# Side-chain replacements in a minibinder against the Doc toxin

The target is the Doc toxin (death on curing protein) from Gammaproteobacteria: MPDYQVSWLPDAVKDVARLREFIKKDNPIAAKKAGQRILSAVNILIKNSEAGTPSPDEDCELFRDLYAPFGQGGYTIRYRIKQHTVVITRVWHSREERT

The starting design is an 87-residue minibinder: MSKKNLTKEEEELEFLIKELLRLYNGAVYGNEDGVEEQAEEVIKSKDIEEAIEKKKKEYEPKVDESVEILANSIMQQIFEALKRLNQ

The two are predicted to dock like this:
Amino acid sequence: MPDYQVSWLPDAVKDVARLREFIKKDNPIAAKKAGQRILSAVNILIKNSEAGTPSPDEDCELFRDLYAPFGQGGYTIRYRIKQHTVVITRVWHSREERT
Amino acid sequence: MSKKNLTKEEEELEFLIKELLRLYNGAVYGNEDGVEEQAEEVIKSKDIEEAIEKKKKEYEPKVDESVEILANSIMQQIFEALKRLNQ
């Protein structure tokens, strides 16, 4: 089983920061756990880069979405595969408006 | 020292350095105390790349692979931002 490299685009880094700050205002412990959930989901892609499903809102030949349940909702991790690299492009919570 | 008139690139560099430190401190200490002060020390250093590499060496043995993968991506973006500022 080949391991893929993982890279995060600037927008994805900003997304994680935004998600963490949103939760931290009300529940710092949950913010830490949410961050851990996102990272553990990304680890799945190292071993199984095609675990996500084709993205509905983007060029589905290039982008995939992995859903990571958390609490009463979850996180969608959007990525693409470039050579042996999983490139994380965006991260959203299920209750966020995507931009 | 003036903190006004930061360019878009300088603001991005500062954000990335803070995010790297938030990631490392959160993973190792469970909080983000001191991140702002640490970021200012890195930004004011004579060699920001060297300061970042010292942080990597300090934190790398204390964090999981997934934390280090994200940290490395942030570090690469820091280094690219530094290159743009030097142009």

The site combines a target strand carrying Val6 and Trp8 with neighboring helices. Binder helix 4 lies against this strand and the target's Pro10, Val13, Leu39 and Ile46. Binder helix 1 follows the target helix bearing Val13, Lys14, Ala17 and Arg20.

Every verdict on binding comes from a calculation on a predicted structure, and nothing here is measured. Each candidate is built from the running best and compared with it.

## Helix 4 at the target strand

What does Gln77Val, in binder helix 4, do?

Prediction: Predicted affinity is essentially unchanged. Gln77 hydrogen-bonds to the backbone of target Trp8 and rests against Pro10. Valine gives up that bond but reaches Val13 as well as Pro10, so nonpolar contact may offset the loss. Elsewhere, target Glu21 gains a salt bridge with binder Arg22 but also comes near the like-charged binder Glu19. The running best keeps Gln77.

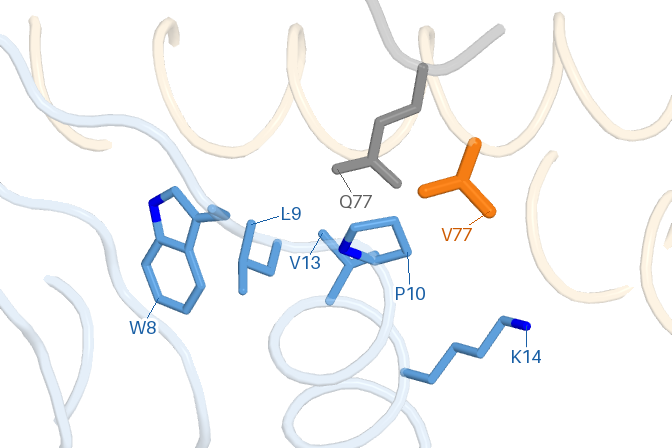
Gln77Val beside target Trp8, Leu9, Pro10, Val13 and Lys14, with the old side chain gray, the new one orange and target residues blue. In every panel, a dashed line is a polar contact in that particular model; some don't hold up in repeat predictions, and the text doesn't count them.

## Around target Val13 and Trp8

How does Phe15Gln, in binder helix 1, fare?

Prediction: The replacement decreases predicted affinity. The Phe15 ring covers target Val13, Lys14 and Ala17, a surface that polar, flexible glutamine probably shields less well. The candidate has no reliable modelled placement, and Phe15 stays.

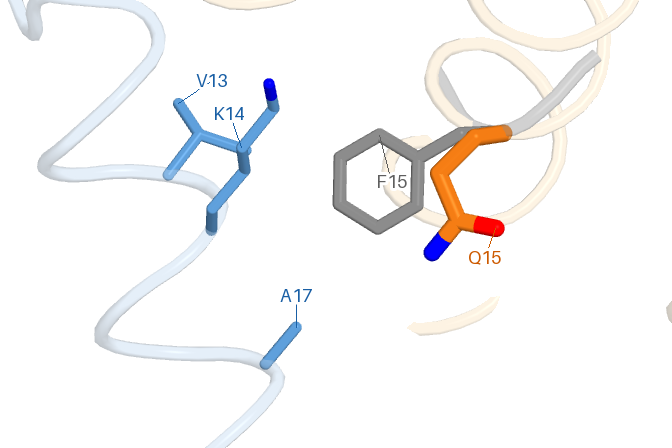
Phe15Gln overlaid on the earlier pose, with target Val13, Lys14 and Ala17.

What follows from Ile74Asn in binder helix 4?

Prediction: Predicted affinity decreases. Ile74 makes a hydrophobic contact with target Val13. Where asparagine would sit is uncertain, but burying its amide without a hydrogen-bond partner is likely to be costly.

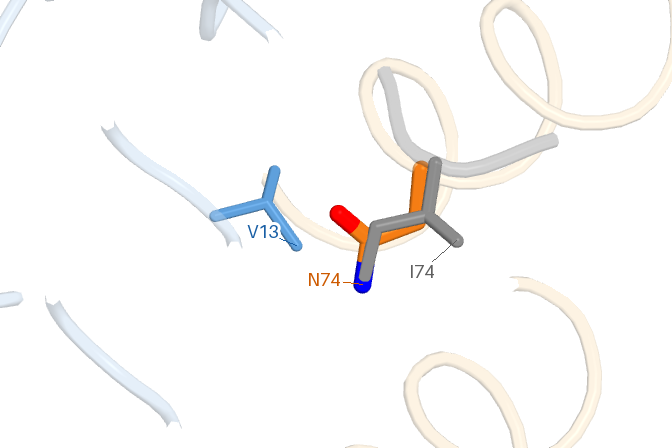
Ile74Asn overlaid on the earlier pose, with target Val13.

And Ile74Met at the same position?

Prediction: Here too, predicted affinity decreases, and the complex is poorly defined. Methionine is nonpolar, so the result suggests that isoleucine's compact, branched shape also matters against target Val13. Ile74 is retained.

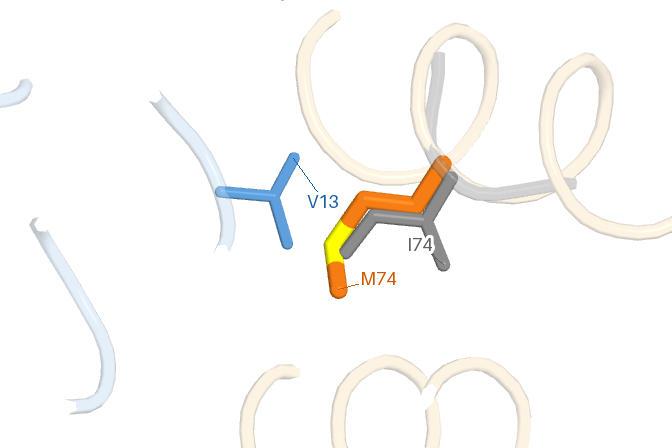
Ile74Met overlaid on the earlier pose, with target Val13.

What is the effect of Leu70Ala in binder helix 4?

Prediction: This candidate shows a decrease in predicted affinity. Leu70 nestles against target Trp8 and Leu39. The new contacts cannot be assigned, but alanine's methyl group is presumably too small to fill that space.

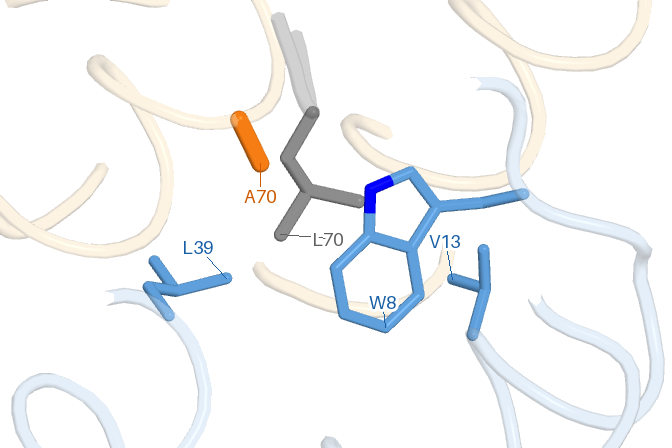
Leu70Ala with target Trp8, Val13 and Leu39.

## Target Arg20 and the surface at Trp8

How does Glu19Asp, in binder helix 1, compare?

Prediction: Predicted affinity decreases although the charge is conserved. Glu19 forms a salt bridge with target Arg20. Aspartate is one carbon shorter and may not reach as well, though the model is too uncertain to show this.

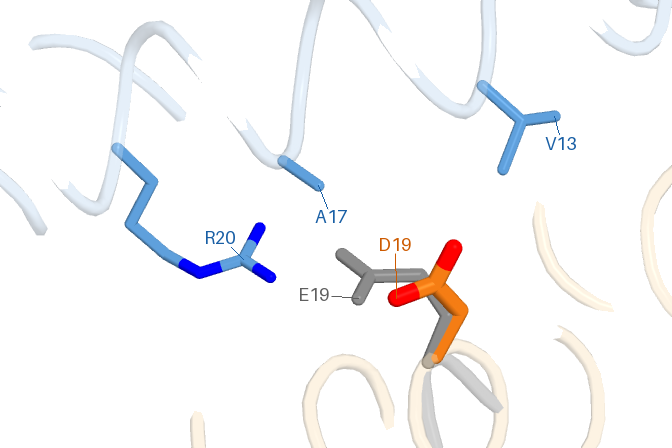
Glu19Asp overlaid on the earlier pose, with target Val13, Ala17 and Arg20.

What happens with Leu70Lys in binder helix 4?

Prediction: A decrease in predicted affinity follows, with no dependable binding geometry. Lysine would bring a charge to where leucine meets target Trp8 and Leu39. Together with the alanine candidate, this suggests a need for both bulk and nonpolar character, and Leu70 remains.

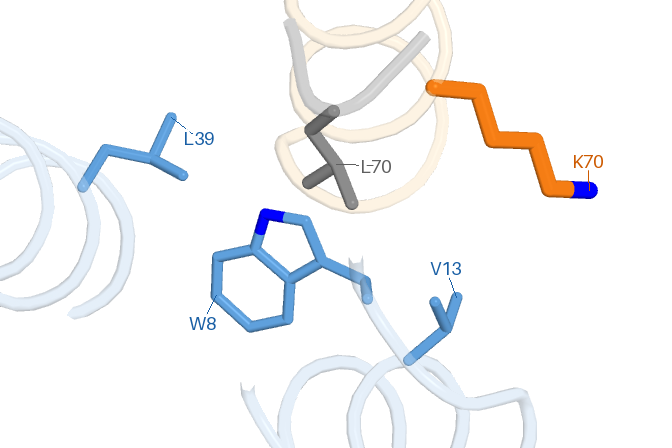
Leu70Lys with target Trp8, Val13 and Leu39.

What does Arg22Leu do in binder helix 1?

Prediction: It decreases predicted affinity. Binder Arg22 only grazes target Arg20, and removing a positive charge beside another might seem helpful. Leucine's placement is unresolved, and the contacts do not explain the loss. Arg22 stays.

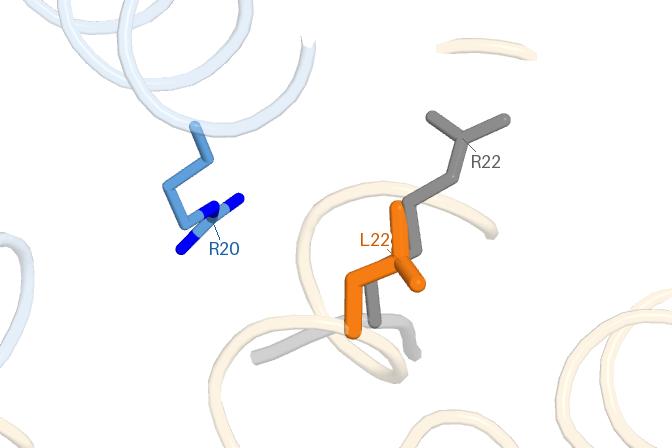
Arg22Leu with target Arg20.

How does the binder respond to Glu19His?

Prediction: Its predicted affinity decreases, and its position on the target becomes uncertain. Mostly neutral histidine is unlikely to reproduce the salt bridge to target Arg20. Taken with the aspartate result, this suggests that both charge and reach matter. The starting design is still the running best.

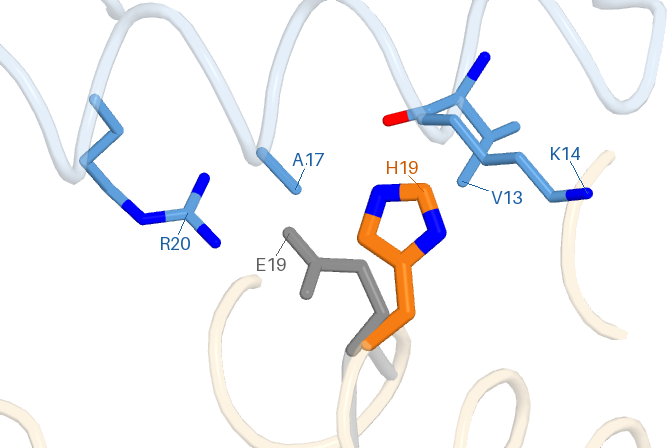
Glu19His overlaid on the earlier pose, with target Val13, Lys14, Ala17 and Arg20.

## The interface rim and the scaffold behind it

What comes of Ala27Asn in binder helix 1?

Prediction: Predicted affinity increases greatly. Ala27 has no consistent contact with the target, whereas asparagine just brushes target Lys32. A polar amide is a reasonable neighbor for lysine, but so faint a contact does not explain so large a gain. This candidate becomes the running best, and Asn27 is carried forward.

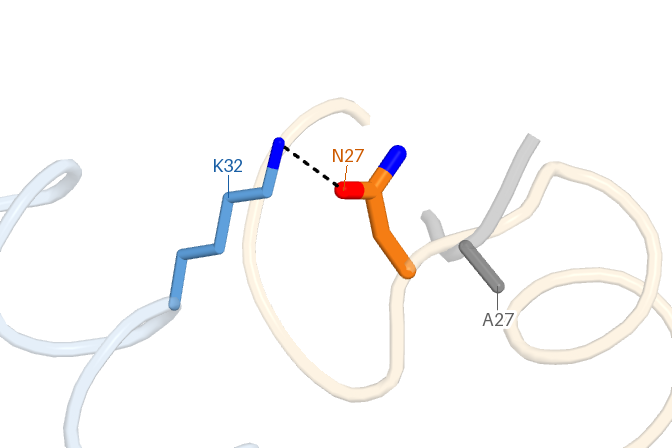
Ala27Asn with target Lys32.

What about Lys55Met in binder helix 3?

Prediction: There is a large decrease in predicted affinity. Lys55 has no lasting target contact and the candidate cannot be placed reliably, so the interface offers no explanation. An effect on the binder's own fold is possible. Lys55 is kept.

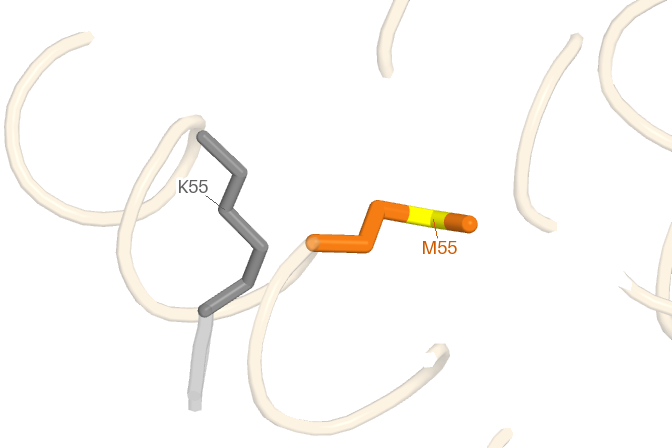
Lys55Met, with no target residue near enough to draw.

## Helix 1 along the target surface

How does the binder replacement Phe15Ala fare?

Prediction: Predicted affinity decreases sharply. No trustworthy arrangement emerges, but removing the ring presumably uncovers much of the patch formed by target Val13, Lys14 and Ala17.

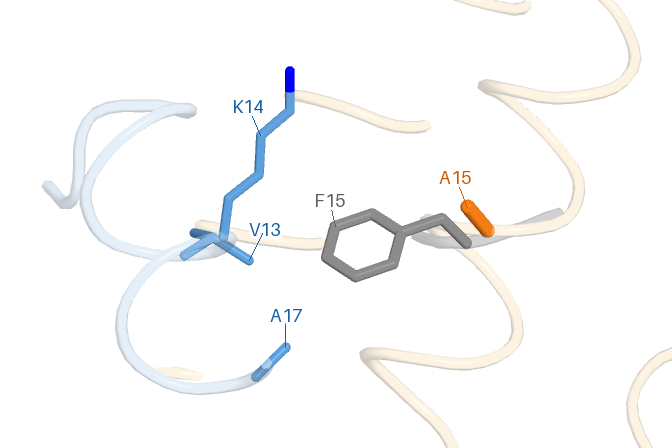
Phe15Ala overlaid on the earlier pose, with target Val13, Lys14 and Ala17.

What if the replacement is Phe15Glu?

Prediction: Again the decrease in predicted affinity is large. Glutamate could in principle pair with target Lys14, but no reliable structure supports that. The ring probably uses the lysine's hydrocarbon stem, and a carboxylate would suit the adjacent Val13 and Ala17 poorly.

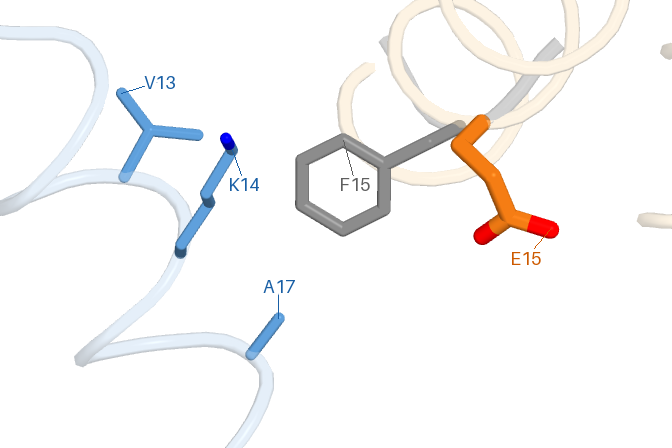
Phe15Glu overlaid on the earlier pose, with target Val13, Lys14 and Ala17.

Where does Phe15Asp leave the binder?

Prediction: Its predicted affinity decreases steeply, and the new contacts are undetermined. Short, charged aspartate likely loses the ring's coverage while being costly to bury. The running best keeps Phe15.

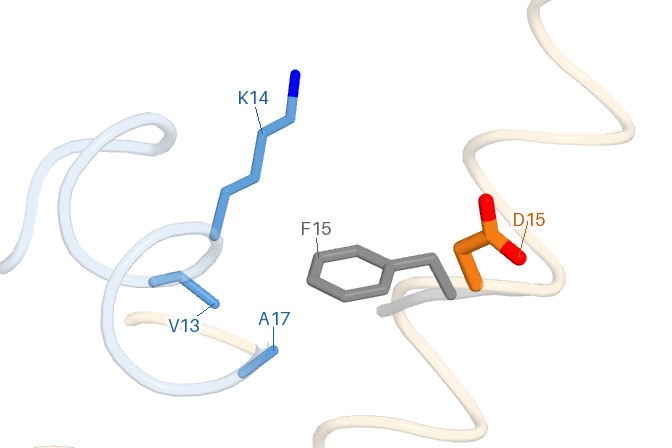
Phe15Asp overlaid on the earlier pose, with target Val13, Lys14 and Ala17.

What is the effect of Gly26Glu in binder helix 1?

Prediction: The replacement increases predicted affinity. Gly26 has no regular partner on the target, while glutamate makes glancing contact with target Lys32. Its negative charge may suit a neighborhood that also includes target Arg20, and replacing glycine may steady the helix, though neither explanation is established. The new running best carries both Glu26 and Asn27.

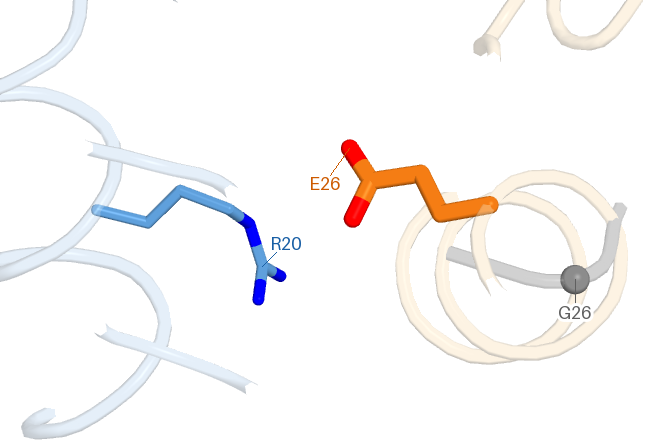
Gly26Glu with target Arg20.

## Helix 4 at target Val13 and Leu39

What does the binder replacement Ile74Trp bring?

Prediction: It brings a large decrease in predicted affinity, with no well-defined complex. Tryptophan may be too bulky for the space isoleucine occupies against target Val13. Like the asparagine and methionine candidates, it points to a need for a particular nonpolar shape, and it is not adopted.

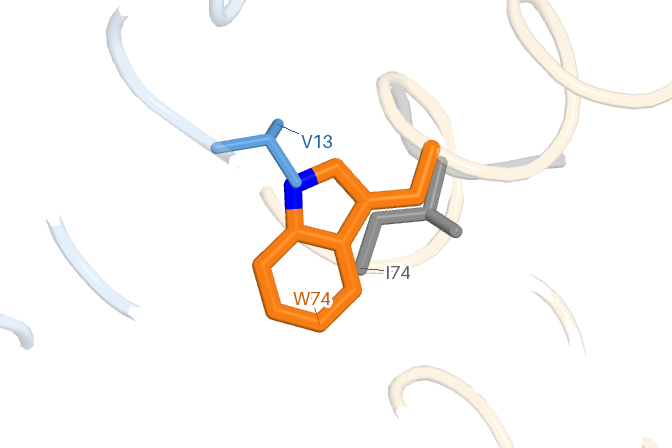
Ile74Trp overlaid on the earlier pose, with target Val13.

How does Ser66Ala, in binder helix 4, compare?

Prediction: Predicted affinity holds about level. Serine and alanine both sit against target Leu39, which suggests that the hydroxyl adds little. The running best keeps Ser66.

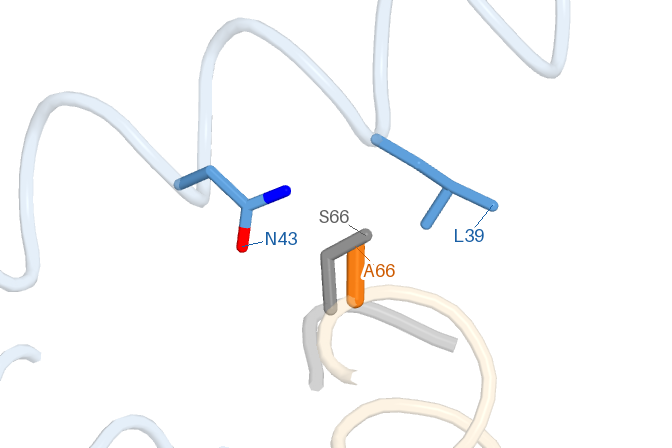
Ser66Ala with target Leu39 and Asn43.

## The whole interface

The best design overall carries Gly26Glu and Ala27Asn, and its predicted affinity is far above that of the start: MSKKNLTKEEEELEFLIKELLRLYNENVYGNEDGVEEQAEEVIKSKDIEEAIEKKKKEYEPKVDESVEILANSIMQQIFEALKRLNQ

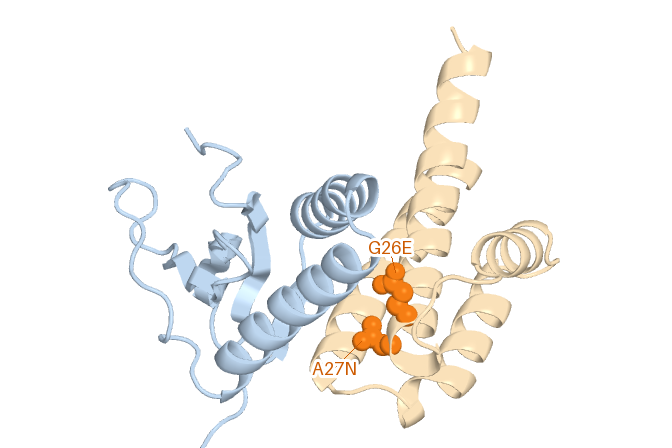
The final complex, with the target pale blue, the binder pale orange and the side chains from Gly26Glu and Ala27Asn as orange spheres.

Against Doc, the predictions favor a closely fitted hydrophobic center. In the confidently modelled final complex, the binder's aromatic Phe15 covers target Lys14 and Ala17. Branched nonpolar side chains supply the rest: binder Leu70 against Trp8 and Leu39, binder Ile74 against Val13, and the untested binder Ile69 against Val6 and Ile46.

Around that center, they favor long acidic side chains facing the target's positive charges, with binder Glu19 paired to Arg20 and the untested binder Glu32 to Lys24. Binder Ser73 and Gln77 hydrogen-bond to the backbone of target Trp8, although valine serves about as well at 77. Either serine or alanine suits position 66. At the rim, Glu26 and Asn27 are preferred despite their marginal contact with target Lys32.

The predictions disfavor small, polar or charged substitutes at binder positions 15 and 70, a change of shape or polarity at 74, and a shorter or non-acidic residue at 19. They also caution against nonpolar replacements of binder Arg22 and Lys55, even though these residues make little or no contact with the target.